Reshaping a Minibinder Against a Bacterial Carrier Domain

The target is a carrier domain-containing protein from Gammaproteobacteria, and the sequence used may represent just one of its domains.

Target sequence: MWCNHVIIKINHREEFMDTLIELLTNTFGIDESEINRYKTLEDMGLDSICIVELQVEIERKFSKKDGSLTLINTDTLDNILMKLDDI

The site follows a helical stretch of the target from Ser48 to Arg60, together with the loop residues Asp47, Asp66 and Gly67. Nonpolar side chains such as Ile49, Val52 and Val56 lie among charged ones such as Glu53, Glu57 and Arg60.

Starting binder sequence: SPDEARDARLVAIVREILRGVIALLNELRRRINNGDLIAEIVEEIIDQIEEGLDEAEDVIDELKDPDKRDKYRAAVRILKNNLRQLEERIAAAQ

This is the structural model for those sequences.
């Protein structure tokens, strides 16, 4: 029981991470080799308008209300996942 | 296609306008944080932000791709909300 809930939560989080990575590569053209969970959006080369565009895309992909997610240039992918859990 | 090429040019214009709006929002935020709220300067920055958002909306309206139109309308809504929040901070500081 306990292990099943943890495994389900881990799989759900990995699906969200995979979705974020796919969005960065397919929509924003970031080379997959430049993406890891510890790089910030700025480190991956996203400028101010790209970050707003990313926010729109994430809100839509995860069915969140417009403007409910707040992304900043120092966010990592882990930070984004934590923010998505809070909203 | 000619429609796709035209939309690509319009997106480039929208993005440049919105980059300028974001820079002005950041300048306004910096002034609020530093207590630098000279009324004439703050008013001019707000007017420039509003003008930029209006210009972006006019260009967005010309986009033929409805997905692109909807995405950039959402971007404008985000930036309008950011301005509203900063205006509330300015009012509270007075």
């Amino acid at each position: 029981m306990w292990c099943n809930h943890v495994i389900i939560k881990i799989n759900h989080r990995e699906e969200f991470m995979d979705t974020l990575i796919e969005l960065l590569t397919n929509t924003f053209g970031i080379d997959e080799s430049e993406i890891n969970r510890y790089k910030t959006l700025e480190d991956m080369g996203l400028d101010s308008i790209c970050i707003v565009e990313l926010q729109v895309e994430i809100e839509r992909k995860f069915s969140k209300k417009d403007g409910s997610l707040t992304l900043i240039n120092t966010d990592t992918l882990d930070n984004i996942l934590m923010k998505l859990d809070d909203i | 296609s000619p429609d796709e090429a035209r939309d690509a040019r319009l997106v480039a214009i929208v993005r440049e306008i919105l980059r300028g709006v974001i820079a002005l929002l950041n300048e306004l935020r910096r002034r609020i944080n530093n207590g630098d709220l000279i009324a004439e300067i703050v008013e001019e920055i707000i007017d420039q932000i509003e003008e930029g958002l209006d210009e972006a909306e006019d260009v967005i309206d010309e986009l033929k791709d409805p997905d692109k139109r909807d995405k950039y309308r959402a971007a404008v809504r985000i930036l309008k909300n950011n301005l509203r929040q900063l205006e509330e901070r300015i009012a509270a500081a007075q």

This 94-residue minibinder meets the site with its first and third helices. All structures and binding changes described here come from computer predictions, and none is measured. Each design makes one replacement in the working design, the best sequence so far.

The first design makes the replacement Ile22→Glu in helix 1, where the isoleucine rests against the target's Ser48 and Ile49. The change is predicted to reduce affinity. Glutamate still touches Ser48 and forms hydrogen bonds to it and to the backbone of Ile49, but the nonpolar packing on Ile49 is gone. The new bonds probably cannot repay that loss and the cost of drawing a charge out of water. Ile22 stays.

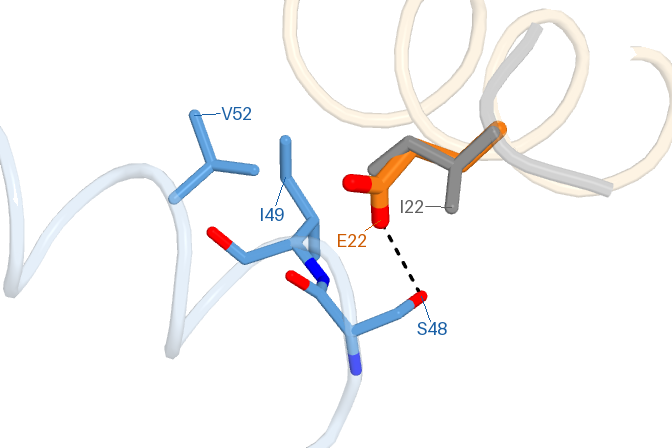
Ile22→Glu beside the target's Ser48, Ile49 and Val52, with the old side chain gray, the new one orange and target residues blue. Only one of the repeated predictions is pictured each time, with dashes for its possible hydrogen bonds; only those that persist from model to model count as bonds in the text.

Asn26→Asp alters a helix 1 residue that has no persistent contact with the target. This design is predicted to bind more strongly than the starting sequence, and it becomes the working design. Aspartate adds a negative charge with little change in shape, but it makes no lasting contact either, so the contacts do not explain the gain.

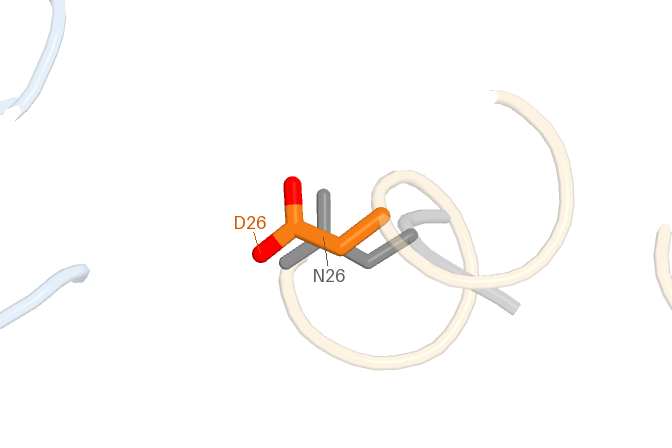
Asn26→Asp, with no target residue close enough to draw.

Glu44→Ser shortens a helix 2 side chain that does not engage the target. It leaves predicted binding essentially as it was. Serine also stays clear of the target, and although a contact that binder Ile22 makes with target Val52 in the working design disappears, the loss seems to matter little. Glu44 is retained.

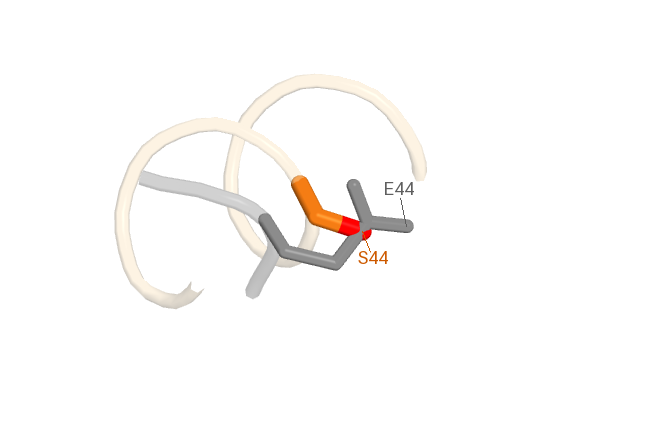
Glu44→Ser, with no target residue in drawing range.

Lys71→Phe falls in helix 3, where the lysine lies against the target's Glu53 and forms a salt bridge with Glu57. The replacement is predicted to enhance affinity. The phenyl ring gives up the salt bridge but packs against Glu53, Val56 and Glu57, and binder Ile78 now reaches Val56 as well. Covering the valine and the hydrocarbon portions of the glutamates is probably worth more than an ion pair that must compete with water. The working design now carries Asp26 and Phe71.

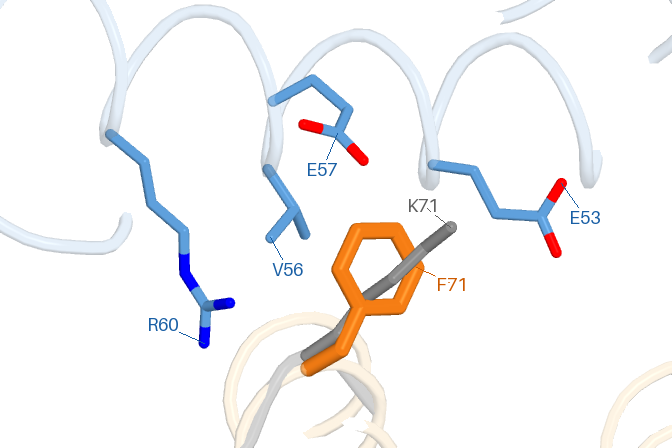
Lys71→Phe with the target's Glu53, Val56, Glu57 and Arg60.

Leu63→Ile changes a binder loop residue with no regular target contact. Predicted binding is comparable to that of the working design. Isoleucine, an isomer of leucine, likewise stays off the target and presumably leaves the interface undisturbed. Leu63 remains.

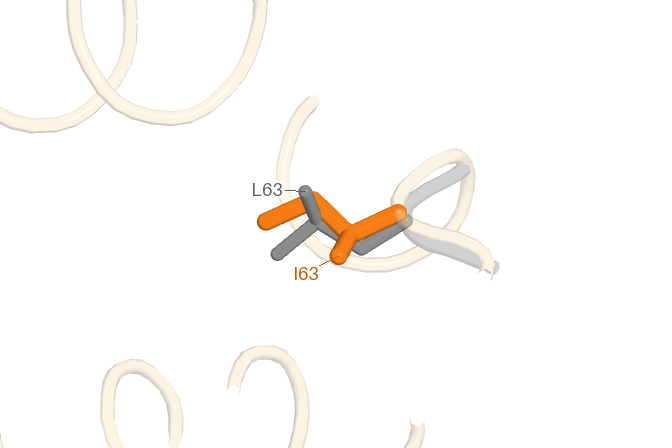
Leu63→Ile, without any target residue near enough to show.

Ile78→Val trims a helix 3 side chain that packs against the target's Gln55 and Val56. The trimming does little to predicted binding. Valine keeps Gln55 and touches Val52 in place of Val56, while binder Arg77 comes near the similarly charged target Arg60. One nonpolar contact appears to substitute for another, so either branched side chain can serve. The working design keeps Ile78.

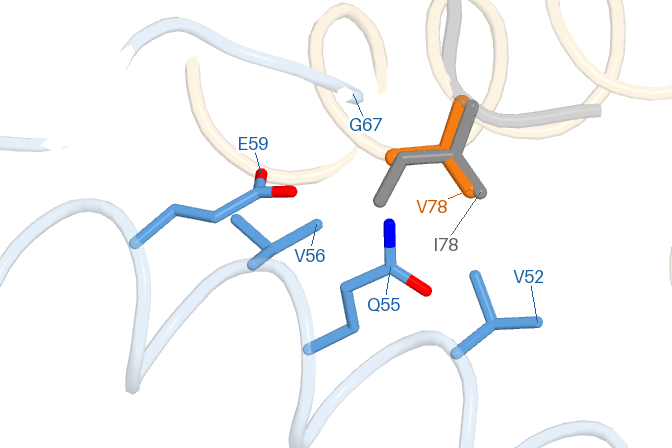
Ile78→Val with the target's Val52, Gln55, Val56, Glu59 and Gly67.

Ile13→Glu puts a charge in place of a helix 1 side chain that makes no sustained target contact. The prediction classes it as affinity-neutral, and it is not carried forward. Glutamate makes no such contact either. The same substitution is costly at position 22, probably because the isoleucine there lies against the target.

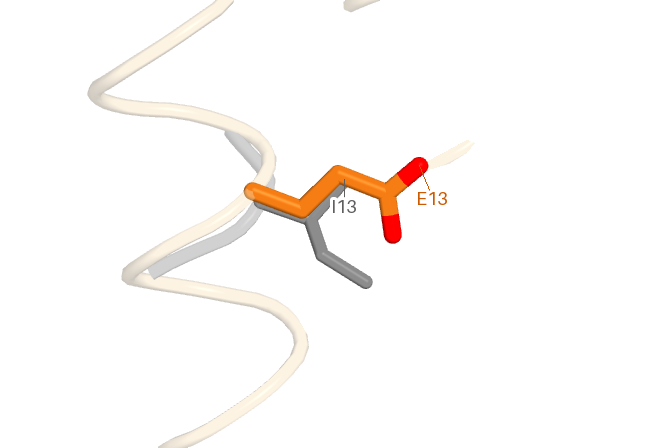
Ile13→Glu, with the target too distant to be drawn.

Glu27→Gln removes the charge from another helix 1 residue without a stable partner on the target. The design is expected to bind about as well as the working design, which stands. Glutamine gains no partner, and the charge at this position seems unimportant to the interface.

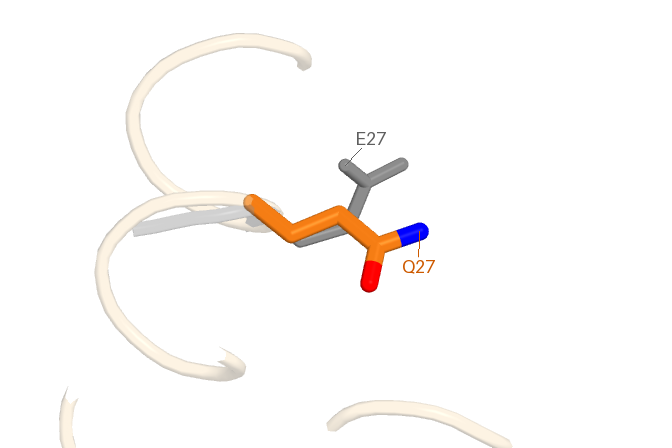
Glu27→Gln, with no target residue close enough to appear.

Asp54→Gly removes a helix 2 side chain that has no steady contact with the target. Computed binding hardly moves, and glycine adds no contact. Glycine generally destabilizes helices, so an unchanged binding prediction should not be read as evidence of unchanged folding stability. Asp54 is kept.

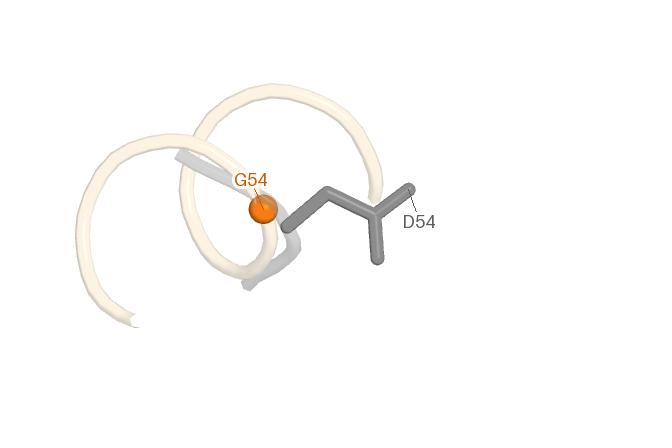
Asp54→Gly, with no target residue near enough for the view.

Glu62→Gln, also in helix 2, replaces an acid that does not engage the target. Its predicted effect on affinity is neutral. The amide is similarly unengaged, which likely accounts for the result, and the working design keeps Glu62.

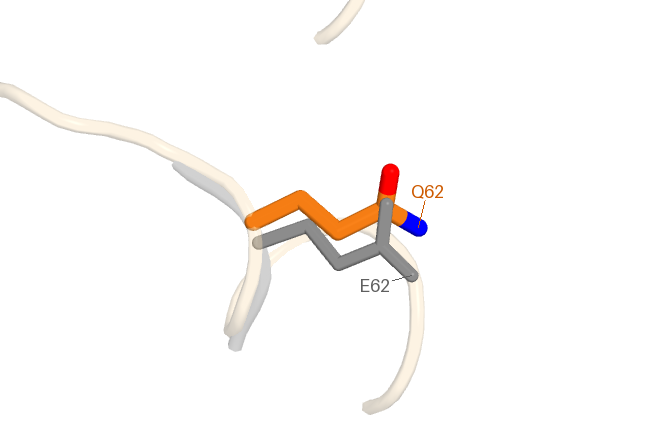
Glu62→Gln, with the target outside drawing range.

Asp70→Glu lengthens a helix 3 residue that is linked to the target's Arg60 by a backbone hydrogen bond. The design is predicted to be on a par with the working design. Glutamate only grazes Arg60, suggesting that this hydrogen bond contributes little. Asp70 stays.

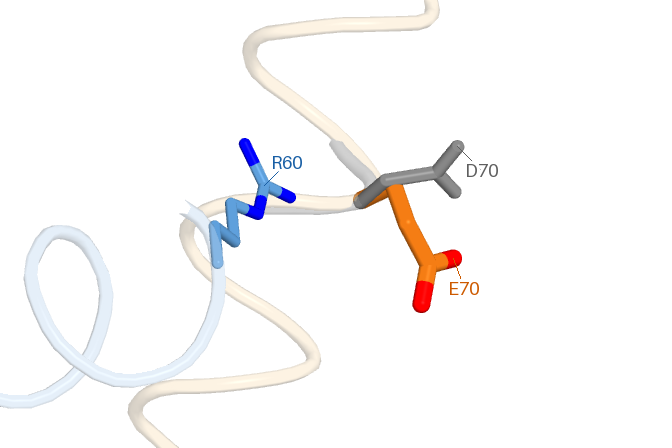
Asp70→Glu beside the target's Arg60.

Arg15→Met replaces a helix 1 arginine that both packs against the target's Ile49 and forms a salt bridge with Glu53. It sharply reduces predicted binding and is discarded. Methionine preserves the contact with Ile49 but cannot pair with Glu53, and binder Tyr72 also loses its packing on that glutamate. The arginine's charged tip probably both compensates the charge of Glu53 and holds it in position for the tyrosine. A long nonpolar side chain alone does not appear sufficient.

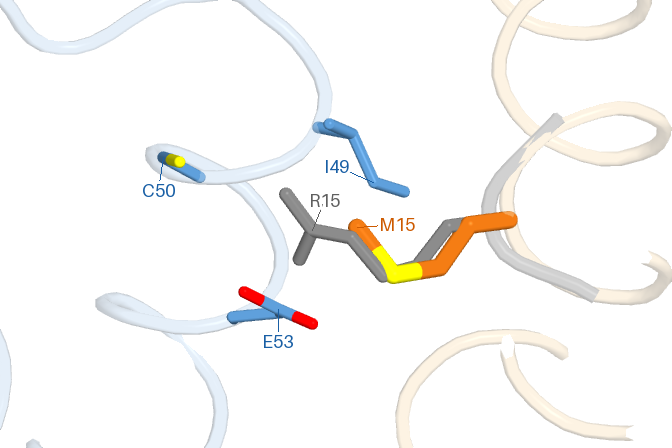
Arg15→Met with the target's Ile49, Cys50 and Glu53.

Gln85→Asn shortens a helix 3 residue that has no lasting contact with the target. The change is computed to be affinity-neutral. Asparagine makes none either, so side-chain length seems to matter little here, and Gln85 is retained.

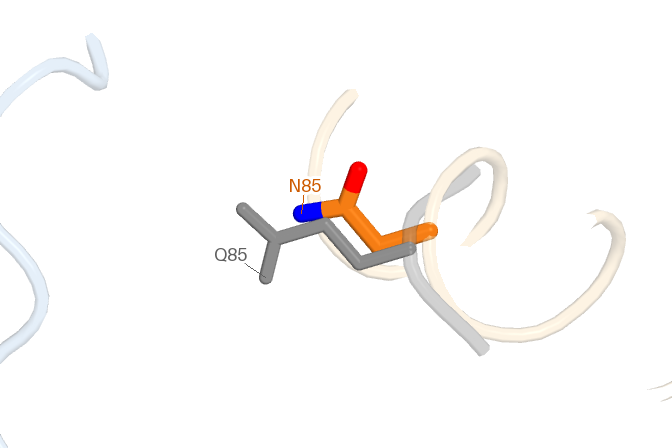
Gln85→Asn, with no target residue close enough to include.

Arg19→Gln alters a helix 1 arginine that forms a salt bridge with the target's Asp47 and leans on Ile49. Predicted binding is comparable to that of the working design, which keeps Arg19. Glutamine maintains the Ile49 contact while the salt bridge is lost. Arg15 and Arg19 thus make similar kinds of contact yet appear to differ greatly in value, perhaps because the bridge to Asp47 is more peripheral.

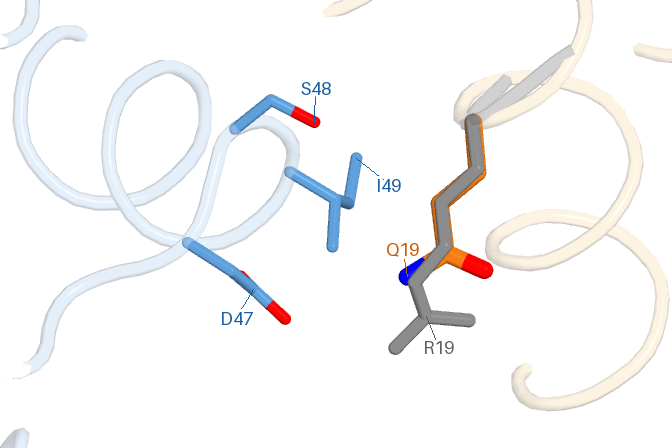
Arg19→Gln with the target's Asp47, Ser48 and Ile49.

Tyr72→Asn removes a helix 3 aromatic side chain that packs against the target's Glu53 and hydrogen-bonds to it. The replacement lowers predicted binding. Asparagine holds no steady contact with the target; although it can form hydrogen bonds, it is probably too short to reach. Packing and hydrogen bond vanish together, so their separate contributions remain unknown. Tyr72 stays.

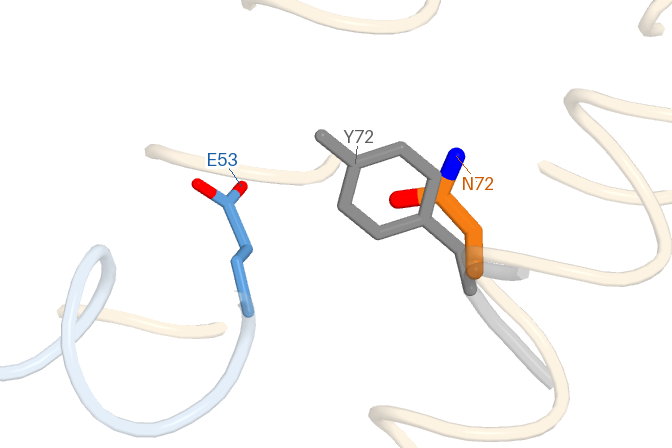
Tyr72→Asn beside the target's Glu53.

Asp67→Pro changes a helix 3 residue that only brushes the target's Arg60. The prediction classes it as affinity-neutral. Proline loses that marginal contact, which probably contributes little, and its rigid ring seems to be tolerated at this position. Asp67 remains.

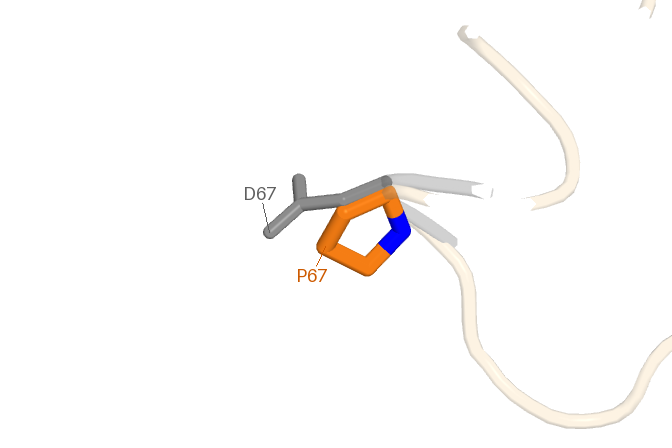
Asp67→Pro, with no target residue near enough to be shown.

Phe71→Trp enlarges the helix 3 ring that lies across the target's Glu53, Val56 and Glu57. This design is predicted to bind far more weakly than the working design. Tryptophan touches the same residues and even adds a hydrogen bond to Glu57, but binder Tyr72 loses its packing on Glu53, and binder Arg77 approaches target Arg60. That approach of like charges also occurs with Ile78→Val at no evident cost, so the likelier explanation is that the bulkier ring disturbs the fit around Glu53. Phe71 is kept.

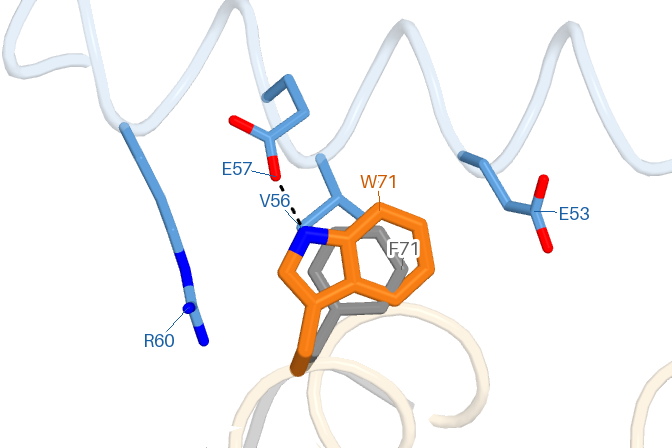
Phe71→Trp with the target's Glu53, Val56, Glu57 and Arg60.

The best design overall carries Asn26→Asp and Lys71→Phe. It is predicted to bind far better than the starting sequence, and its interface is modelled with confidence.

Final binder sequence: SPDEARDARLVAIVREILRGVIALLDELRRRINNGDLIAEIVEEIIDQIEEGLDEAEDVIDELKDPDKRDFYRAAVRILKNNLRQLEERIAAAQ

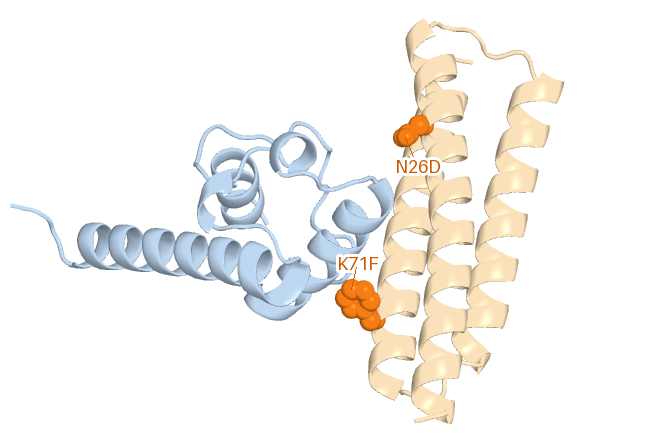
The final complex, with the target pale blue, the binder pale orange and the side chains that differ from the start shown as orange spheres.

For this target, the predictions favor a binder that covers the nonpolar residues of the site while supplying partners for Glu53. That glutamate is best served by a long, positively charged side chain at binder position 15, arginine here, and by a tyrosine at 72 that offers both packing and a hydrogen bond. Position 22 favors a nonpolar side chain against the target's Ser48 and Ile49. Position 71 favors a phenylalanine-sized ring over Val56 and the neighboring glutamates, while 78 accepts isoleucine or valine. Aspartate is preferred to asparagine at 26, for reasons the contacts do not reveal.

The salt bridge to the target's Asp47 and the hydrogen bond to its Arg60 each appear dispensable, and most replacements away from the interface make little predicted difference. The changes to avoid are an acid at binder position 22, loss of the positive charge at 15, a short side chain at 72 and an oversized ring at 71. The predictions do not favor a new hydrogen bond that comes at the expense of close packing.